The site on ferrous iron transport protein A, a small bacterial protein, posed a mixed chemical problem. It combined a β-strand, whose backbone offered hydrogen bonds, with leucine and isoleucine side chains from the strand and nearby helices, and with several arginines. A nanobody had to cover the nonpolar surface while accommodating the polar groups around it. All structures and binding effects described here were inferred by computation, and none was observed experimentally.

Target sequence: MEFGANSPKPLTTFRSGDEIEIVRIPGCGMRKRLADLGITAGACIKVLRSDFSGPVLILVKCVRLAIGRGIASKIICRETSECQLQQQKDENCPA

Starting nanobody: EVQLQASGGGFVQPGGSLRLSCAASGYTSSILGTGWFRQAPGKEREFVSAINRDDSSRTYYADSVKGRFTISRDNSKNTVYLQMNSLRAEDTATYYCAPILLFGSPGDYIGYDYWGQGTQVTVSS

In silico complex, binder last:
Amino acid sequence: MEFGANSPKPLTTFRSGDEIEIVRIPGCGMRKRLADLGITAGACIKVLRSDFSGPVLILVKCVRLAIGRGIASKIICRETSECQLQQQKDENCPA
Amino acid sequence: EVQLQASGGGFVQPGGSLRLSCAASGYTSSILGTGWFRQAPGKEREFVSAINRDDSSRTYYADSVKGRFTISRDNSKNTVYLQMNSLRAEDTATYYCAPILLFGSPGDYIGYDYWGQGTQVTVSS
Repeated sequence: MEFGANSPKPLTTFRSGDEIEIVRIPGCGMRKRLADLGITAGACIKVLRSDFSGPVLILVKCVRLAIGRGIASKIICRETSECQLQQQKDENCPA
Repeated sequence: EVQLQASGGGFVQPGGSLRLSCAASGYTSSILGTGWFRQAPGKEREFVSAINRDDSSRTYYADSVKGRFTISRDNSKNTVYLQMNSLRAEDTATYYCAPILLFGSPGDYIGYDYWGQGTQVTVSS
């Protein structure tokens, strides 16, 4: 039974409140630009809002980002219970 | 830290014009441009227009505003303008400017989810 609920899937398929980690980002250029924003493989992300028509809103390293759906559909993620945004070291999140 | 301030809103009759200004400071190398967004009550935030920081001829428009709105930048200032002509009731919204962190396909972008105070544009007869 390896066809589990935690199969990697596009960022656009997650819902508000999901805690996820990035599995894969296609393309060297996009990966580098996203890494400058803290969006890298293994990064912990909370989905703040994901409607079918607008950008996907996420929280990563205490920064709220709006990700256009075309870009978001290329970012492959999975749910994780091991990643707690408040427990990330070396970050100062606004109260 | 980047600071953007939108201004220039007001009341205008249909067919009228307004020019919005976005004063910016604190841009970092990760910021690729400036975008205008709008939100009407009860609706989602919507992309309006964007301009590339390093090449002011690279401009982007939502289909709903093409031909009516023009984005531009003052090269000697950290100010981006949105000239809005032929305004319609459907353009009524709070307008925000915000940094663009990555450009994708037309209308596809990454930006911050916080935009500060916006400027109100109301188009009514």

Numbering runs sequentially along each chain, without an antibody scheme. Residues numbered above 100 belong to the binder's CDR3 loop, and lower numbers are the target's unless stated otherwise.

In the starting model, CDR3 lay along the target strand, with backbone hydrogen bonds from Tyr109 to Gly68, Gly111 to Ala66 and Asp113 to Arg64. Asp113 also formed a salt bridge with Arg64. Leu101, Leu102 and Ile110 supplied nonpolar contacts, while the binder's Ser30 and Leu32 reached Arg33 and its framework Glu44 hydrogen-bonded to Ser53. Each mutant was compared with the parent sequence, meaning the best design up to that point.

## Mutant 1

Y112W+D113L was predicted to bind worse than the starting nanobody. Trp112 kept the contact with Leu65 but exchanged Val63 for Leu37. Leu113 retained the backbone bond to Arg64 and added contacts with Leu65 and Ala66, but could not form the salt bridge. Leu102 and the binder's Leu32 also left Arg33. The added nonpolar contact apparently did not repay these losses.

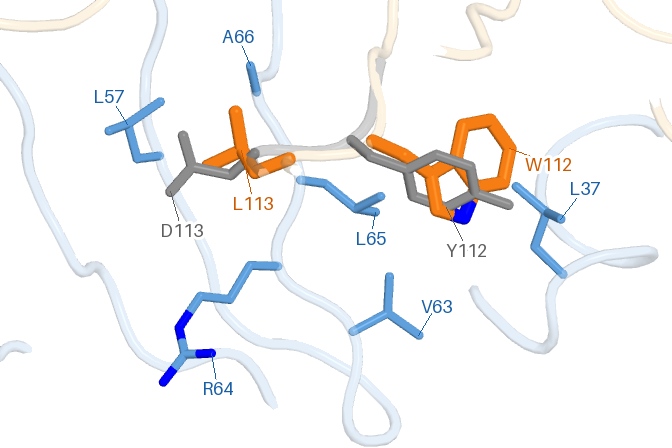
Y112W+D113L near the target's Leu37, Leu57, Arg64 and Leu65, with old side chains gray, new ones orange and target residues blue. Here and below, any dashes link polar atoms that lie close in one sampled model; a bond that most other predictions lack is treated as absent in the text.

## Mutant 2

G104L+G111A+Y112L gave a predicted gain and became the parent sequence. Leu104 grazed Met30 where glycine had grazed Ile71, Ala111 kept the backbone bond to Ala66, and Leu112 touched the strand more lightly than tyrosine had. Gly107 gained a backbone bond to Gly70, and Ile110 exchanged Ile71 for Leu65. Alanine is less flexible than glycine and may have steadied the strand pairing, although no swap could be credited alone.

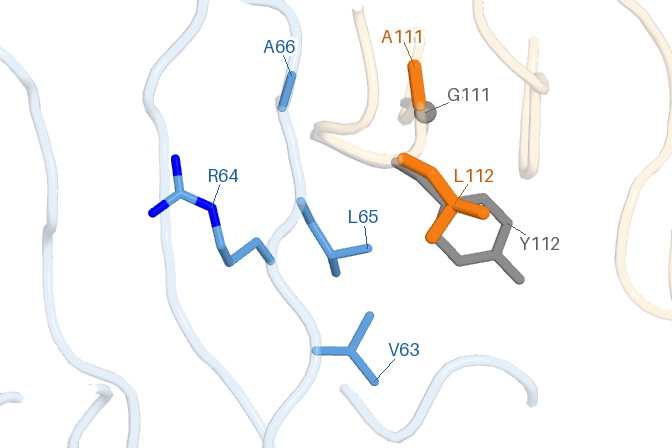
G111A+Y112L beside the target's Val63, Arg64, Leu65 and Ala66.

## Mutant 3

Y109T+A111V scored below the parent sequence. Both positions kept their backbone bonds, but Thr109 lacked the tyrosine's packing against Gly68, and the bond between Gly107 and Gly70 disappeared. Although threonine and valine generally suit β-strands, that preference may have mattered less here than the cover provided by the ring.

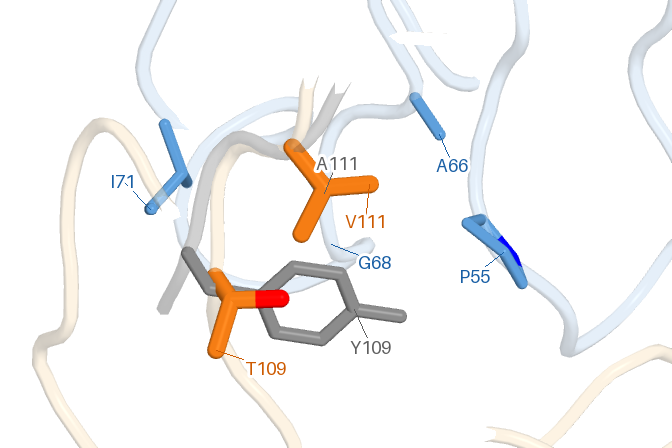
Y109T+A111V with the target's Pro55, Ala66, Gly68 and Ile71.

## Mutant 4

Predicted affinity fell sharply with D108W+Y109V+D113Y. The mutant could not be placed reliably on the target, so its contacts were unknown. In the parent sequence, Asp108 had hydrogen-bonded to the Ile71 backbone near the start of a helix, where exposed amide groups often favor a carboxylate. That side chain, the Tyr109 ring and the Asp113 salt bridge were removed together, and any of these losses could have contributed.

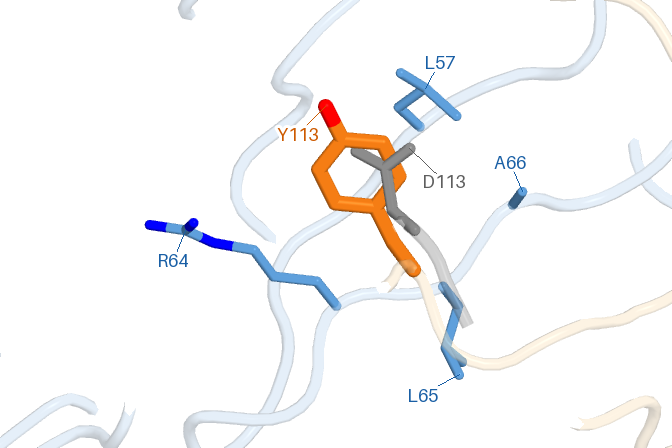
D113Y beside the target's Leu57, Arg64, Leu65 and Ala66.

## Mutant 5

Y109I+I110N+L112V produced a large predicted loss. Again the model settled on no dependable binding mode. Ile110 had occupied a hydrophobic patch formed by Leu34, Leu37, Leu65 and Ile67, where an asparagine amide would find few partners. This was a plausible cause, though the ring at 109 was also gone and the lightly engaged Leu112 had been shortened.

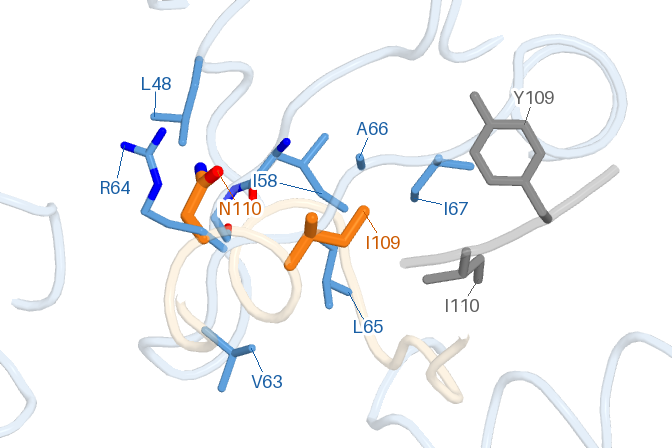
Y109I+I110N overlaid on the parent pose, with target residues including Leu65, Ala66 and Ile67.

## Mutant 6

L102V+Y109Q scored far below the parent sequence. Leu102 had rested against Arg33, Leu34 and Ile71, whereas the shorter valine only brushed Arg33 and Ile71. Gln109 preserved the backbone bond to Gly68 without the packing, and Gly107 lost its bond to Gly70. New contacts from Leu104 and Ile110 to Ile71 seemingly could not compensate.

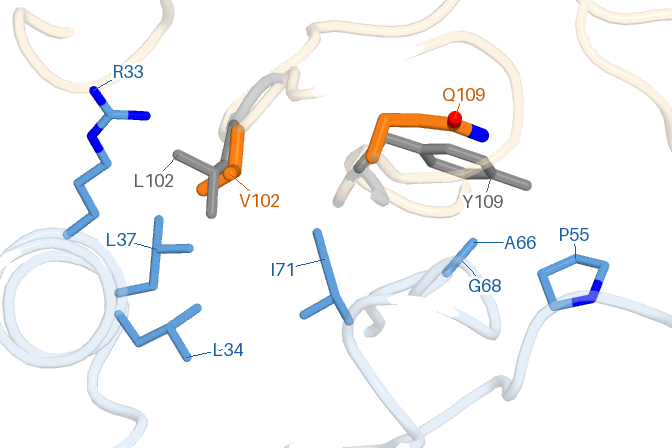
L102V+Y109Q among the target's Arg33, Leu34, Gly68 and Ile71.

## Mutant 7

The L101S+D113L mutant was predicted to bind worse. Ser101 still touched Leu37 and gained a backbone hydrogen bond with Arg33, but Leu102 withdrew from Arg33 and Ile110 from Leu37. As in mutant 1, Leu113 reached Ala66 and gave up the salt bridge. The repetition suggested that aspartate suited the neighborhood of Arg64 better, although neither mutant isolated that swap.

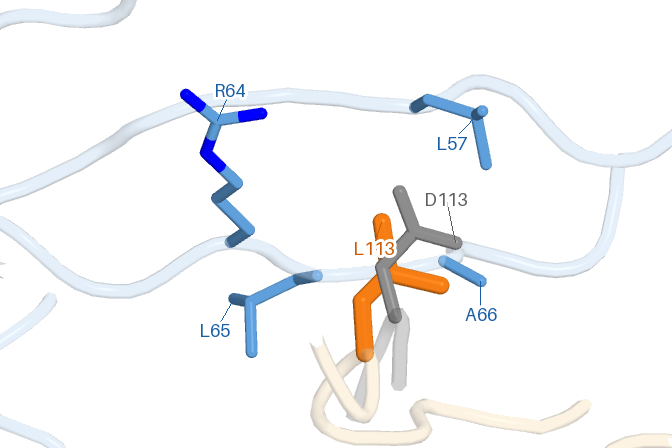
D113L alongside the target's Leu57, Arg64, Leu65 and Ala66.

## Mutant 8

With S56G+G107D, predicted affinity rose, and both swaps were carried forward. The binder's position 56, in CDR2, had no persistent target contact before or after. Asp107 kept the backbone bond to Gly70 and added one to Arg69. Because the new bond involved only main-chain atoms, the aspartate may have helped by shaping the loop. No salt bridge to Arg69 was seen.

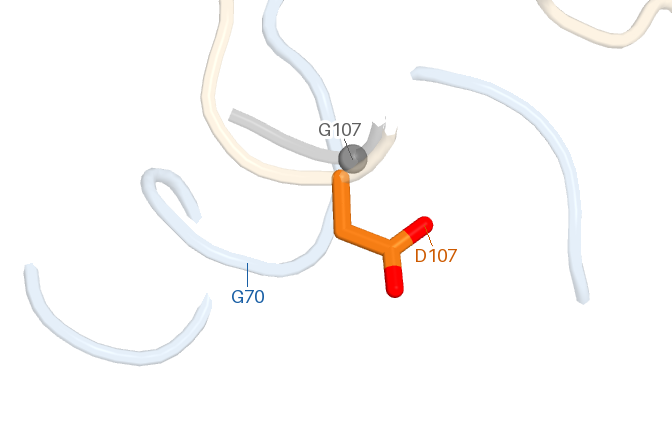
G107D next to the target's Gly70.

## Mutant 9

A large predicted loss followed S30R+I110A. The binder's Ser30 had been in marginal contact with Arg33, and the arginine replacing it found no stable partner. Ala110 merely skimmed the hydrophobic patch, where isoleucine had sat firmly against Leu34, Leu65 and Ile67. Together with mutant 5, this suggested that position 110 needed a substantial nonpolar side chain, though charge repulsion from the new arginine could not be excluded.

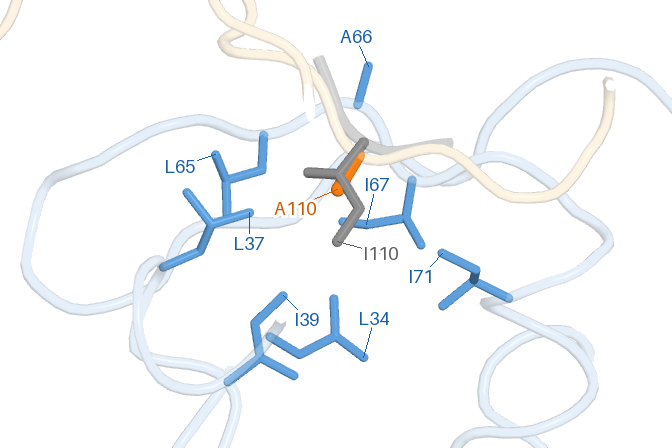
I110A facing the target's Leu34, Leu37, Leu65, Ile67 and Ile71.

## Mutant 10

F103L+S105G scored above the parent sequence and replaced it. Neither position contacted the target consistently before or after the swaps, and the only addition was a hydrogen bond from the binder's Glu44 to Ser53. The contacts therefore explained little. An indirect effect on the shape of CDR3 was possible.

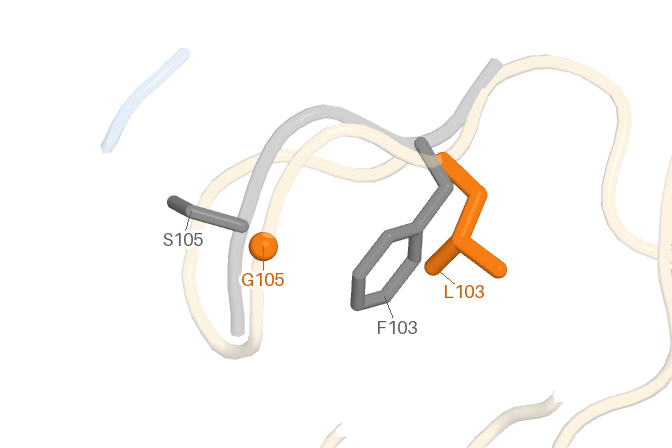
F103L+S105G, with no target residue near enough to be drawn.

## Mutant 11

L102Y+A111L lowered predicted affinity. Tyr102 kept the contacts with Arg33 and Ile71 and extended to Met30, while Leu111 added side-chain contact to its backbone bond with Ala66. However, Asp107 lost its bond to Arg69, Asp108 its packing with Gly70, and the binder's Glu44 its bond to Ser53. The extra bulk may have displaced the loop enough to disturb these interactions.

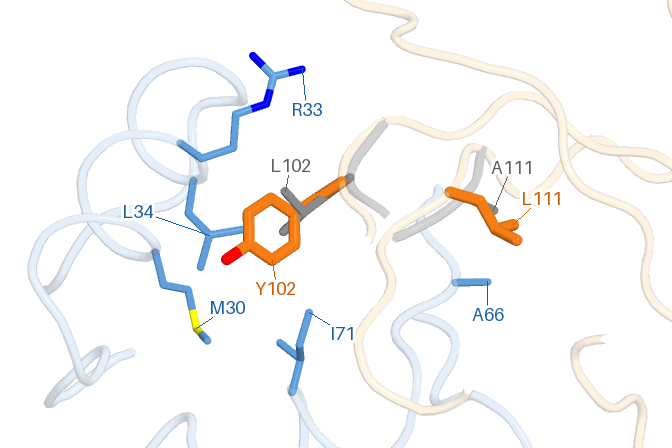
L102Y+A111L with the target's Met30, Arg33, Ala66 and Ile71.

## Mutant 12

L101D+Y109T was predicted to bind much worse. No trustworthy complex emerged. The swaps put a charge where Leu101 had met the nonpolar Leu37 and removed a ring that now lay against both Pro55 and Gly68. Y109T had accompanied a smaller loss in mutant 3, which cast suspicion on Asp101, but the parent sequence had changed since then.

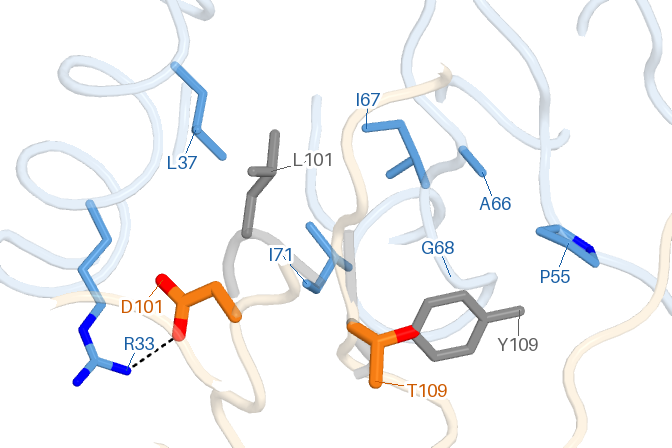
L101D+Y109T near the target's Arg33, Leu37, Pro55 and Gly68.

## Mutant 13

For Y109W+A111P+D113N, predicted affinity dropped steeply. The binding mode was too uncertain to assign contacts. All three positions had paired with the target's backbone, and proline, lacking an amide hydrogen, could well have broken the pairing with Ala66. The result thus said little about whether tryptophan alone could replace Tyr109.

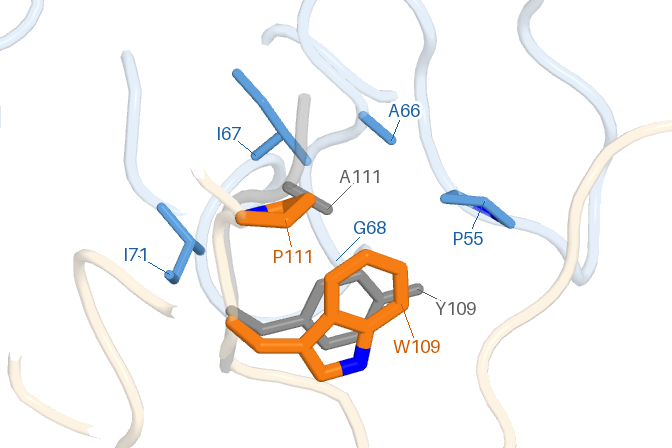
Y109W+A111P beside the target's Pro55, Ala66, Ile67 and Gly68.

## Mutant 14

Y109Q+D113N also scored well below the parent sequence. The backbone bonds to Gly68 and Arg64 survived, but Gln109 no longer covered Pro55 and Gly68, and Asn113 lost contact with Leu65. Asp113 showed no salt bridge in this parent, so a broken ion pair could not be invoked. Backbone pairing appeared insufficient without the surrounding side-chain contacts.

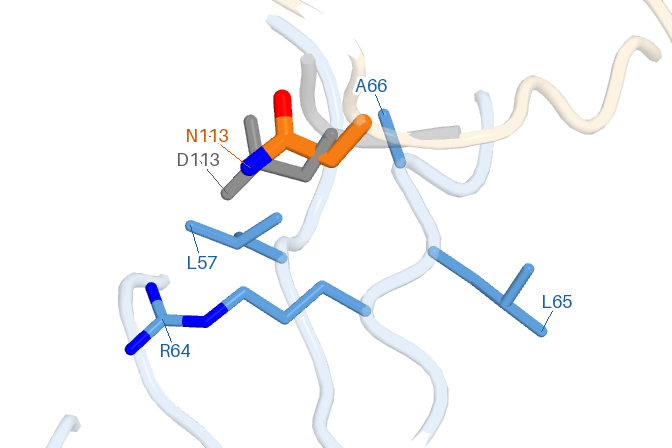
D113N with the target's Leu57, Arg64, Leu65 and Ala66.

## Mutant 15

The outcome of L102F+A111L was a predicted loss. Phe102 kept Ile71 and reached Met30 but left Arg33, Leu111 again lay against Ala66, and the binder's Glu44 again lost its bond to Ser53. The resemblance to mutant 11 argued against the tyrosine hydroxyl as the sole problem there. Either a ring at 102 or the shared Leu111 could have been responsible.

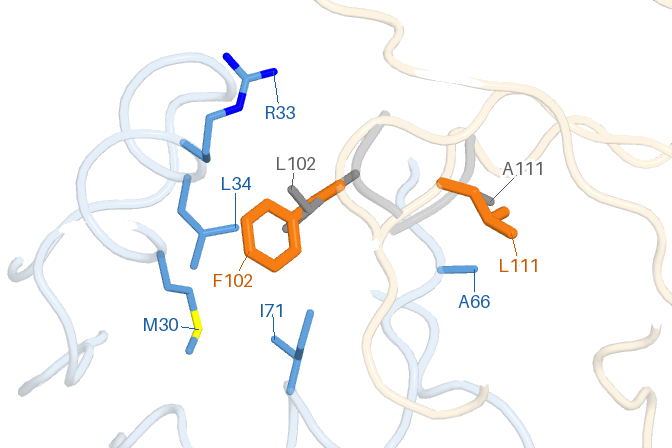
L102F+A111L near the target's Met30, Arg33, Ala66 and Ile71.

## Mutant 16

L104Y+Y109D was predicted to bind far more weakly. Tyr104 made only glancing contact with Met30 and Arg33, from a position that had had no lasting partner. Asp109 retained the backbone bond to Gly68 but lost the packing against Pro55 and Gly68. A small charged group was probably a poor substitute for a flat ring on this uncharged surface.

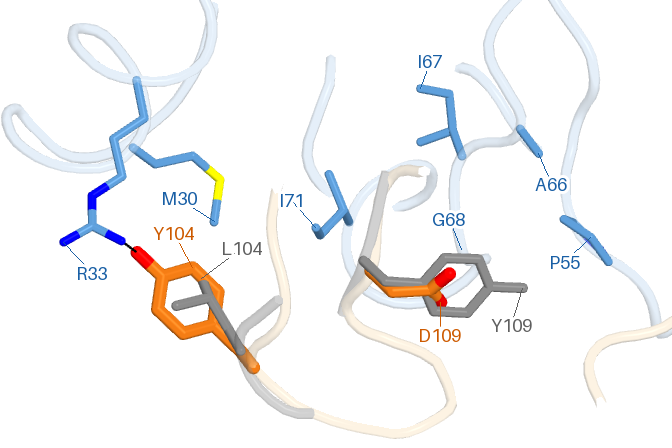
L104Y+Y109D with the target's Met30, Arg33, Pro55 and Gly68.

## What the target favored

Mutant 10 was the best design overall, carrying S56G+F103L+G104L+S105G+G107D+G111A+Y112L. It scored far above the starting nanobody, and its interface was modelled with confidence.

Final sequence: EVQLQASGGGFVQPGGSLRLSCAASGYTSSILGTGWFRQAPGKEREFVSAINRDDGSRTYYADSVKGRFTISRDNSKNTVYLQMNSLRAEDTATYYCAPILLLLGPDDYIALDYWGQGTQVTVSS

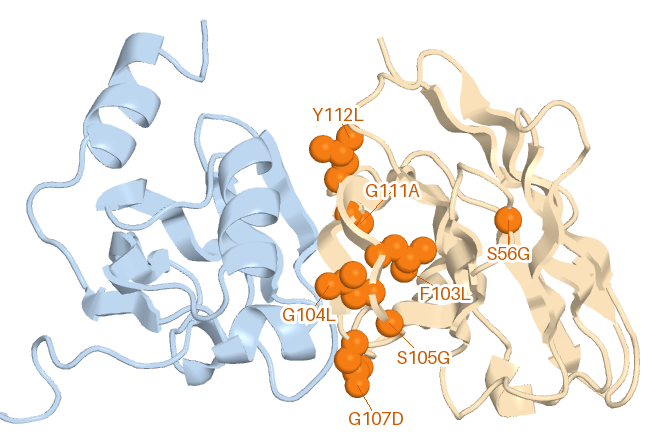
The final complex, with the target pale blue, the binder pale orange and the side chains that differ from the start as orange spheres.

The predictions favored a CDR3 whose backbone paired with the target through positions 107, 109, 111 and 113, from Gly70 back to Arg64. Around this pairing they favored isoleucine at 110 against Leu37, Leu65, Ile67 and Ile71, leucine at 101 against Leu37, and leucine at 102 against Arg33 and Ile71. Tyrosine at 109 covered Pro55 and Gly68, and every mutant replacing it scored lower. Aspartate was favored at 107, at 108 beside the Ile71 backbone and at 113 beside Arg64, with a small alanine at 111. The binder's Glu44 added hydrogen bonds to Phe52 and Ser53 despite lying near the like-charged Asp51.

The predictions disfavored polar or small residues at 101 and 110, shorter or aromatic residues at 102, and bulk or proline at 111. Gains came with swaps at lightly engaged positions, or at positions that bonded through the backbone, while the main packing side chains stayed in place. Since every mutant combined several swaps, each preference for a single position remained an inference.